# Side-chain changes in a nanobody designed against a SnoaL-like protein

The starting design was a 118-residue nanobody (VHH) modelled against the strands and adjoining loops of a SnoaL-like domain-containing protein from Actinomycetes. All structures and binding effects described here were computed, and none was measured.

Target sequence: MATELTLTQTEEIRRLFALFSHVFDNGEVDALDQVFAADGAIELARTGSVFQGLDAIRKFNLSLGEHSPDHHTVDTVLSVDEDGTVRGRSRYLAILPDGSLHNGDYFDVLVHTEAGWRIAYRRSVPRYPLAGLH

Starting nanobody: EVQLVESGGGLVQPGGSLRLSCTASGMVSNILGMGWYRQAPGNQRELAATISDDGDIDYADSVKGRFTISRDKNTVYLQMNSLKPEDTAVYYCHLIRLKGDRGIKIYWGQGTQVTVSS

This is the structural model for those sequences.
Amino acid sequence: MATELTLTQTEEIRRLFALFSHVFDNGEVDALDQVFAADGAIELARTGSVFQGLDAIRKFNLSLGEHSPDHHTVDTVLSVDEDGTVRGRSRYLAILPDGSLHNGDYFDVLVHTEAGWRIAYRRSVPRYPLAGLH
Amino acid sequence: EVQLVESGGGLVQPGGSLRLSCTASGMVSNILGMGWYRQAPGNQRELAATISDDGDIDYADSVKGRFTISRDKNTVYLQMNSLKPEDTAVYYCHLIRLKGDRGIKIYWGQGTQVTVSS
Repeated sequence: MATELTLTQTEEIRRLFALFSHVFDNGEVDALDQVFAADGAIELARTGSVFQGLDAIRKFNLSLGEHSPDHHTVDTVLSVDEDGTVRGRSRYLAILPDGSLHNGDYFDVLVHTEAGWRIAYRRSVPRYPLAGLH
Repeated sequence: EVQLVESGGGLVQPGGSLRLSCTASGMVSNILGMGWYRQAPGNQRELAATISDDGDIDYADSVKGRFTISRDKNTVYLQMNSLKPEDTAVYYCHLIRLKGDRGIKIYWGQGTQVTVSS
């Protein structure tokens, strides 16, 4: 049915991506249900590692500890497929505690729940620095 | 219940070629992507190639120009040319699908051995 996102839906999704950074980067793991769908998943493209479900995502978040980068999601492009699937493509910029920078892409699938928009799937694809240069 | 059936692995000399295939059996809808990951003994699993349902392709730097991924419906292929000993690994088929409107399902094949040796 819905073939295009409204301006309001677009802004809600952009706010969701901002909330991801605040919640995830600050280690506020109890609030990750405000960002991810209950059966949502993060996939790290480099290894194919998948953290599916809120418990797995929380554990992944906690595993980063003091070395967790701050993430800034920018350059977001949203689209709706013919079957109604909502997708996001964003650039992320990550700042590590030592001040070094990394960037990459998020390829997202978004769902609308009774509680609002949630990330159902986020594939994180690193760009720079190139693999093996960290 | 989705099963991934892999084929095409084997022993080949350096410079040779192999073509892997992987077919998803069962009722599979809303495939978000398919691909190949590989793991050599003692190493972490790493990306070889993936192809999304919208045609976006991602290759590991180490295989760019030598490997070509393609997909026809529920089957994904990996054409591997100019094989090197460092390509020796178990290659795992990978599939991600959207289940209904809320979640995803991730599937891995059992793996197929590729050995590149003189």

Residues are numbered sequentially along each chain, without an antibody scheme. In the nanobody's CDR3, Ile96 lay against target Tyr121, Ile104 against target Ala41 and Tyr121, and Ile106 against target Val50, while His94 hydrogen-bonded to target Glu43. CDR1 placed Leu32 on target Val109. In CDR2, Asp53 and Asp58 formed salt bridges with target Arg87 and Arg123, respectively, and the framework met the target from Ala45 to Gly48. Each variant was made from, and compared with, the best design so far, called the baseline.

## 1. L98G and I104Y

The CDR3 changes L98G and I104Y greatly reduced predicted binding. Leu98 had only grazed target Thr85 and Val109, whereas Ile104 had rested on target Ala41 and Tyr121, its backbone hydrogen-bonded to target Gln52. The variant had no reliable pose. Tyrosine may have been too bulky, or glycine may have loosened the loop.

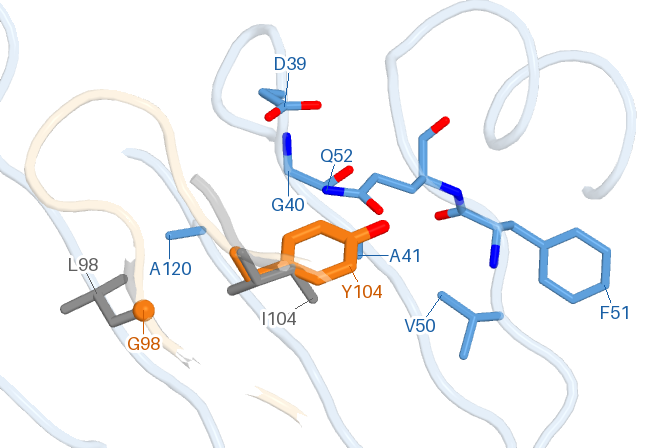
I104Y and L98G laid onto the earlier pose, with old side chains gray, new ones orange and target residues, including Ala41 and Gln52, blue. Here and below, any dashes link polar atoms that lie close in one sampled model; some don't hold up in repeat predictions, and the text doesn't count them.

## 2. I104L

Predicted binding was reduced by I104L alone. Leucine matches isoleucine in size and hydrophobicity but branches farther from the backbone, so the fit against target Ala41 and Tyr121 probably depended on shape. The new contacts could not be established.

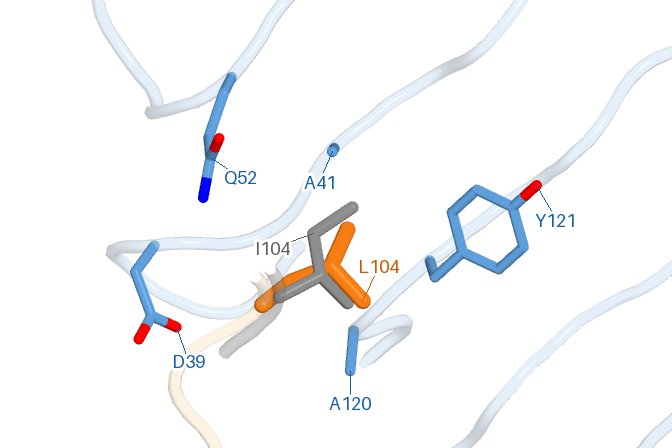
I104L beside target Ala41, Gln52 and Tyr121.

## 3. I106H

With I106H in CDR3, predicted binding was sharply reduced. Isoleucine had made a nonpolar contact with Val50 on a target strand. A flat, polar histidine ring would plausibly cover that surface poorly, although the modelled complex was too uncertain to show this.

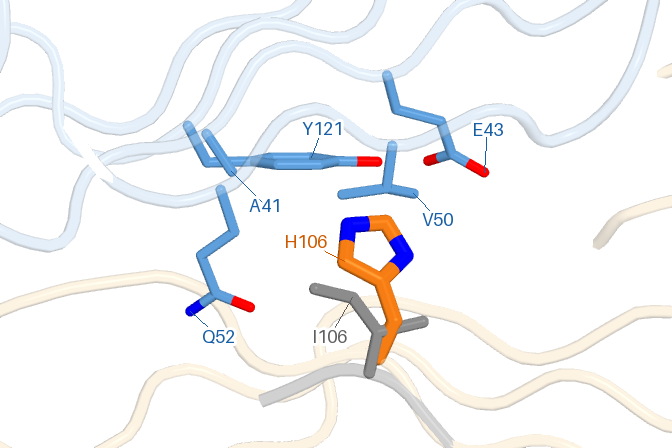
I106H laid onto the earlier pose, near target Glu43, Val50 and Gln52.

## 4. D53Q

The CDR2 change D53Q left predicted binding essentially unchanged and was not kept. Asp53 had paired with target Arg87 while lying close to the like-charged target Asp81. Neutral glutamine only brushed both, and binder Asp54 now approached Asp81. The lost attraction and the altered repulsion may have roughly cancelled.

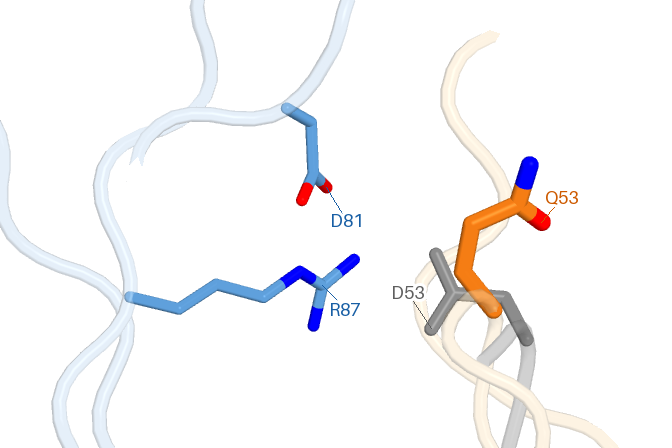
D53Q with target Asp81 and Arg87.

## 5. L32A and G103Y

Combining L32A in CDR1 with G103Y in CDR3 strongly reduced predicted binding. Leu32 had covered target Val109, and Gly103 had made marginal contact with target Asp39. No dependable pose emerged. Alanine could have left a gap, and tyrosine could have crowded or reshaped the loop, but their effects were not separated.

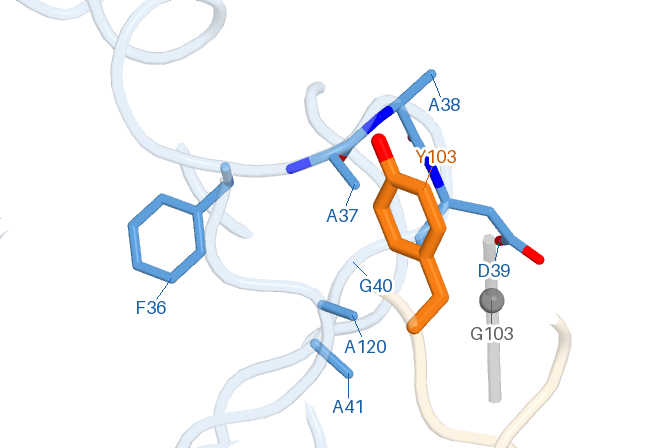
G103Y laid onto the earlier pose, beside target Phe36 through Ala41 and Ala120.

## 6. I104L and I106L

Predicted binding was greatly reduced when I104L was paired with I106L. The isoleucines had together contacted target Ala41, Val50 and Tyr121, and the leucines could not be placed with confidence. The loss exceeded that from I104L alone, suggesting that branching also mattered at binder position 106.

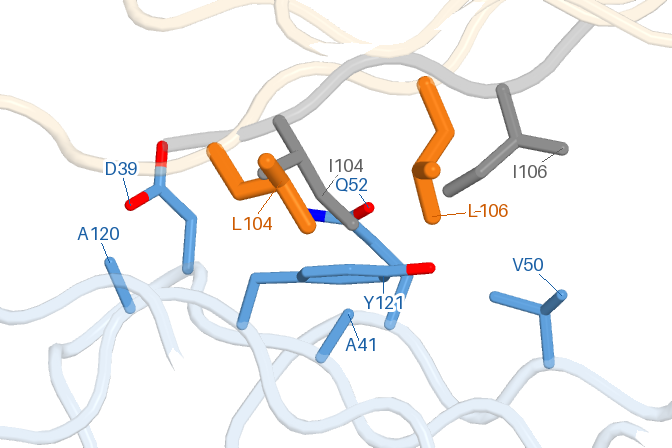
I104L and I106L with target Ala41, Val50, Gln52 and Tyr121.

## 7. L32M and I96K

The variant carrying L32M and I96K showed much reduced predicted binding. Both changes altered hydrophobic contacts with the target's strands, Leu32 with target Val109 and Ile96 with target Tyr121. Burying a lysine charge may have been costly, and flexible methionine may have fitted less snugly, but there was no trustworthy pose to distinguish these explanations.

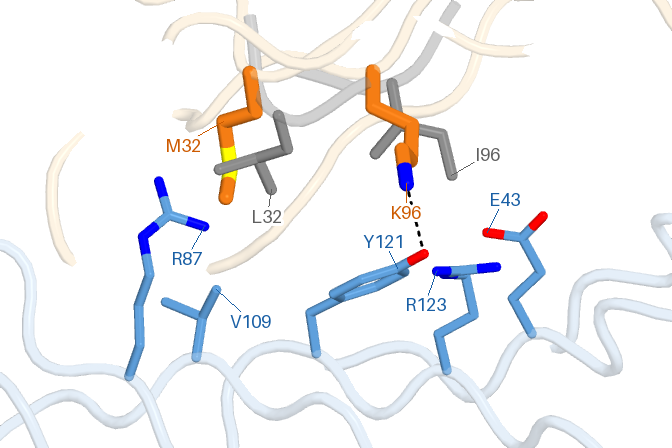
I96K and L32M near target Glu43, Val109 and Tyr121.

## 8. S29T, I96R and K99R

Together, S29T, I96R and K99R reduced predicted binding. Ser29 in CDR1 and Lys99 in CDR3 had made no persistent target contact, so disruption of the Ile96 contact with target Tyr121 was the likeliest cause. That reading fitted the preceding variant, which also put a charge there, although the pose was again uncertain and neither variant isolated the position.

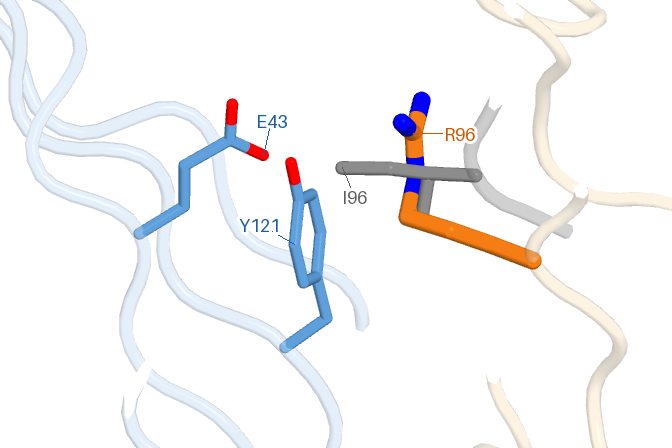
I96R with target Glu43 and Tyr121.

## 9. I106W

The single change I106W reduced predicted binding by a wide margin. Tryptophan is largely hydrophobic, but its double ring probably exceeded the space that isoleucine had occupied beside target Val50. Its own contacts remained unresolved.

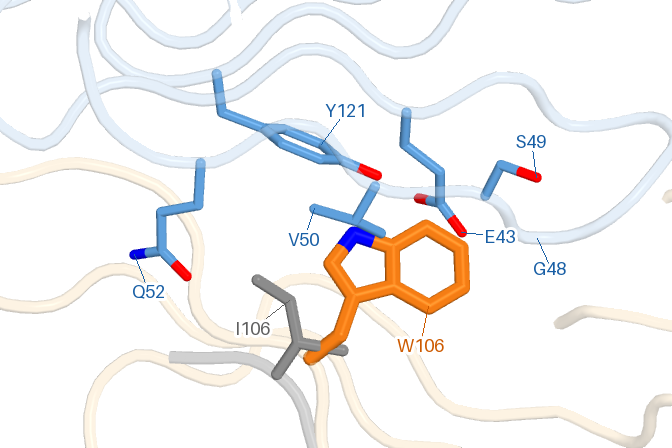
I106W laid onto the earlier pose, near target Glu43, Val50, Gln52 and Tyr121.

## 10. I96L and R102T

Predicted binding was reduced by the CDR3 pair I96L and R102T. Ile96 had leaned on target Tyr121, while Arg102 had skimmed target Ala37, Val111, Thr113 and Ala120. Altered branching or the loss of arginine's reach and charge could have been responsible, but no reliable pose was obtained. The starting design remained the baseline.

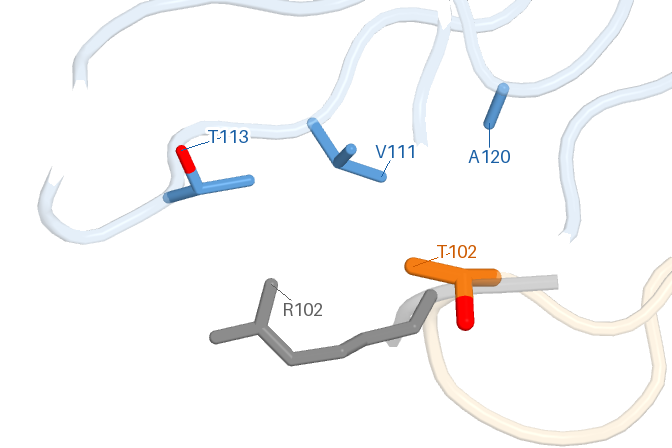
R102T with target Val111, Thr113 and Ala120.

## 11. N30K

The CDR1 change N30K greatly improved predicted binding, and this variant became the baseline. Asn30 had scarcely reached Asp83 in a target loop. Lysine lay along that residue, formed a salt bridge with it and hydrogen-bonded to its backbone, so its length and positive charge appeared to suit this acidic site.

Elsewhere, binder Asp101 met target Thr113, Ile104 gained a backbone hydrogen bond with target Asp39, and Ile106 contacted target Gln52. Framework Tyr37 and Gln44 lost contact with target Thr47, and Tyr37 also lost its bond to the backbone of target Ala45.

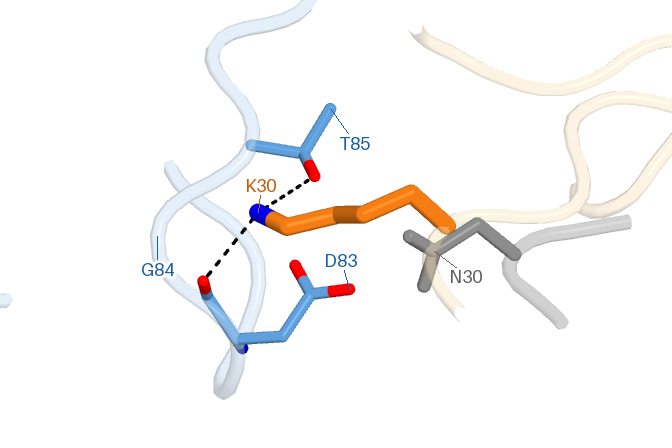
N30K beside target Asp83, Gly84 and Thr85.

## 12. D101A and I104V

With D101A and I104V in CDR3, predicted binding was improved, and both were carried forward. Ala101 kept the contact with target Thr113 while shedding a charge. Val104 retained the backbone hydrogen bonds to target Asp39 and Gln52 and still touched target Tyr121, but now met target Ala120 instead of Ala41. Binder His94 regained its bond to target Glu43, while Lys30 lost its bond to the backbone of target Asp83 and Ile106 left target Gln52.

Valine shares isoleucine's branching at the beta carbon, which may explain why it was accommodated where leucine was not. The gain could not be assigned to either change alone.

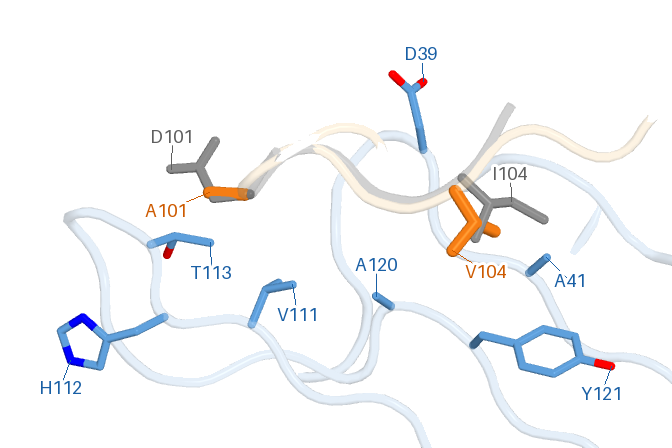
I104V and D101A with target Asp39, Thr113, Ala120 and Tyr121.

## 13. D56Q

Introduced alone, the CDR2 change D56Q reduced predicted binding, so the baseline stood. Neither side chain made a lasting target contact, leaving no direct explanation. Farther away, binder His94 lost its bond to target Glu43 and Val104 lost contact with target Tyr121. Those losses may have outweighed the return of binder Ile106 to target Gln52 and the separation of binder Asp54 from target Asp81.

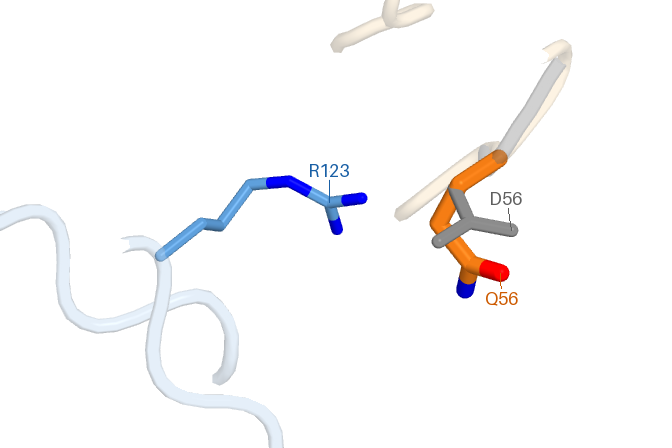
D56Q and target Arg123, with the old binder laid onto the new pose.

## 14. S29T, D56Q and D58N

The combination of S29T, D56Q and D58N improved predicted binding and became the baseline. Binder position 29 still had no steady target contact. In CDR2, Asn58 gave up the aspartate's salt bridge to target Arg123 and settled against target Ala45. Gln56 now lay on target Phe107 and Arg123 and hydrogen-bonded to the latter.

Binder Leu32 also reached target Tyr121, Leu47 met target Thr47, and Tyr37 exchanged a hydrogen bond with target Glu43 for one with the backbone of target Gly48. Binder Asp53 and Asp54 were no longer close to target Asp83 and Asp81, respectively. Because D56Q alone had been unfavorable, its effect seemed to depend on context. D58N may have freed target Arg123 for glutamine, although a contribution from S29T was not excluded.

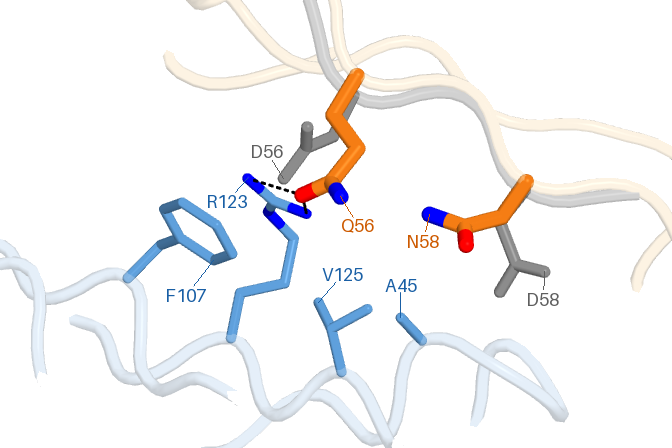
D58N and D56Q near target Ala45, Phe107 and Arg123, with the old binder laid onto the new pose.

## 15. V28I and I106V

Predicted binding was about the same after V28I and I106V, and neither was retained. Position 28 in CDR1 had no consistent target contact with either side chain, and Val106 touched target Gln52 as isoleucine had in the baseline. Binder Lys30 picked up salt bridges with target Asp81 and Asp83 and a contact with target Thr85, without a net benefit. The result suggested that a smaller beta-branched residue was tolerated at binder position 106.

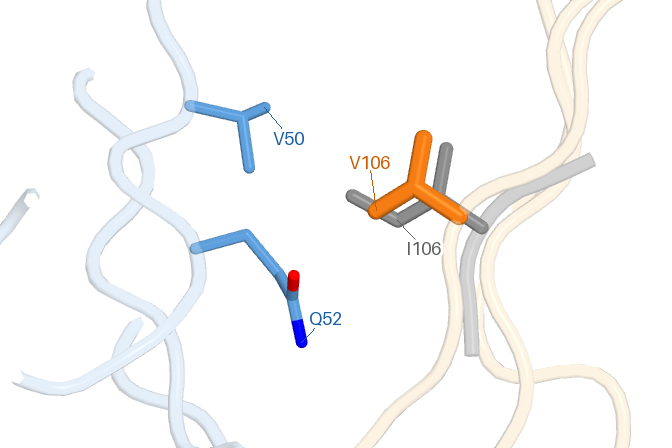
I106V with target Val50 and Gln52.

## The final design and the target's preferences

The best design was variant 14, which carried S29T, N30K, D56Q, D58N, D101A and I104V. Its predicted binding was greatly improved over the start, and its interface was modelled with confidence.

Final nanobody: EVQLVESGGGLVQPGGSLRLSCTASGMVTKILGMGWYRQAPGNQRELAATISDDGQINYADSVKGRFTISRDKNTVYLQMNSLKPEDTAVYYCHLIRLKGARGVKIYWGQGTQVTVSS

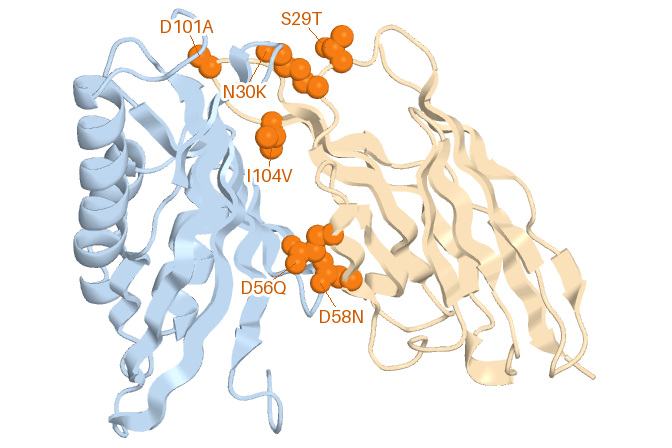
The final complex, with the target pale blue, the binder pale orange and side chains that differ from the start as orange spheres.

The predictions favored a close-fitting aliphatic center. Binder Leu32, Ile96 and Leu98 covered target Val109 and Tyr121, while the compact, beta-branched Val104 and Ile106 lay against target Gln52. Polar contacts surrounded this center. Target Asp39 formed salt bridges with binder Lys99 and Arg102 and backbone hydrogen bonds with binder Arg102 and Val104. Target Arg87 paired with binder Asp53, and target Arg123 engaged binder Ser52, Asp54 and Gln56, the last favored only alongside Asn58 and Thr29. Lysine at binder position 30, near target Asp83, gave the clearest single gain, although its salt bridge was not among the final contacts.

The predictions argued against leucine at binder position 104 and against histidine or tryptophan at 106. With less certainty, because the changes came in combination, they also disfavored a positive charge or leucine at 96, leucine at 106, tyrosine at 103 or 104, and replacement of binder Leu32, Leu98 or Arg102.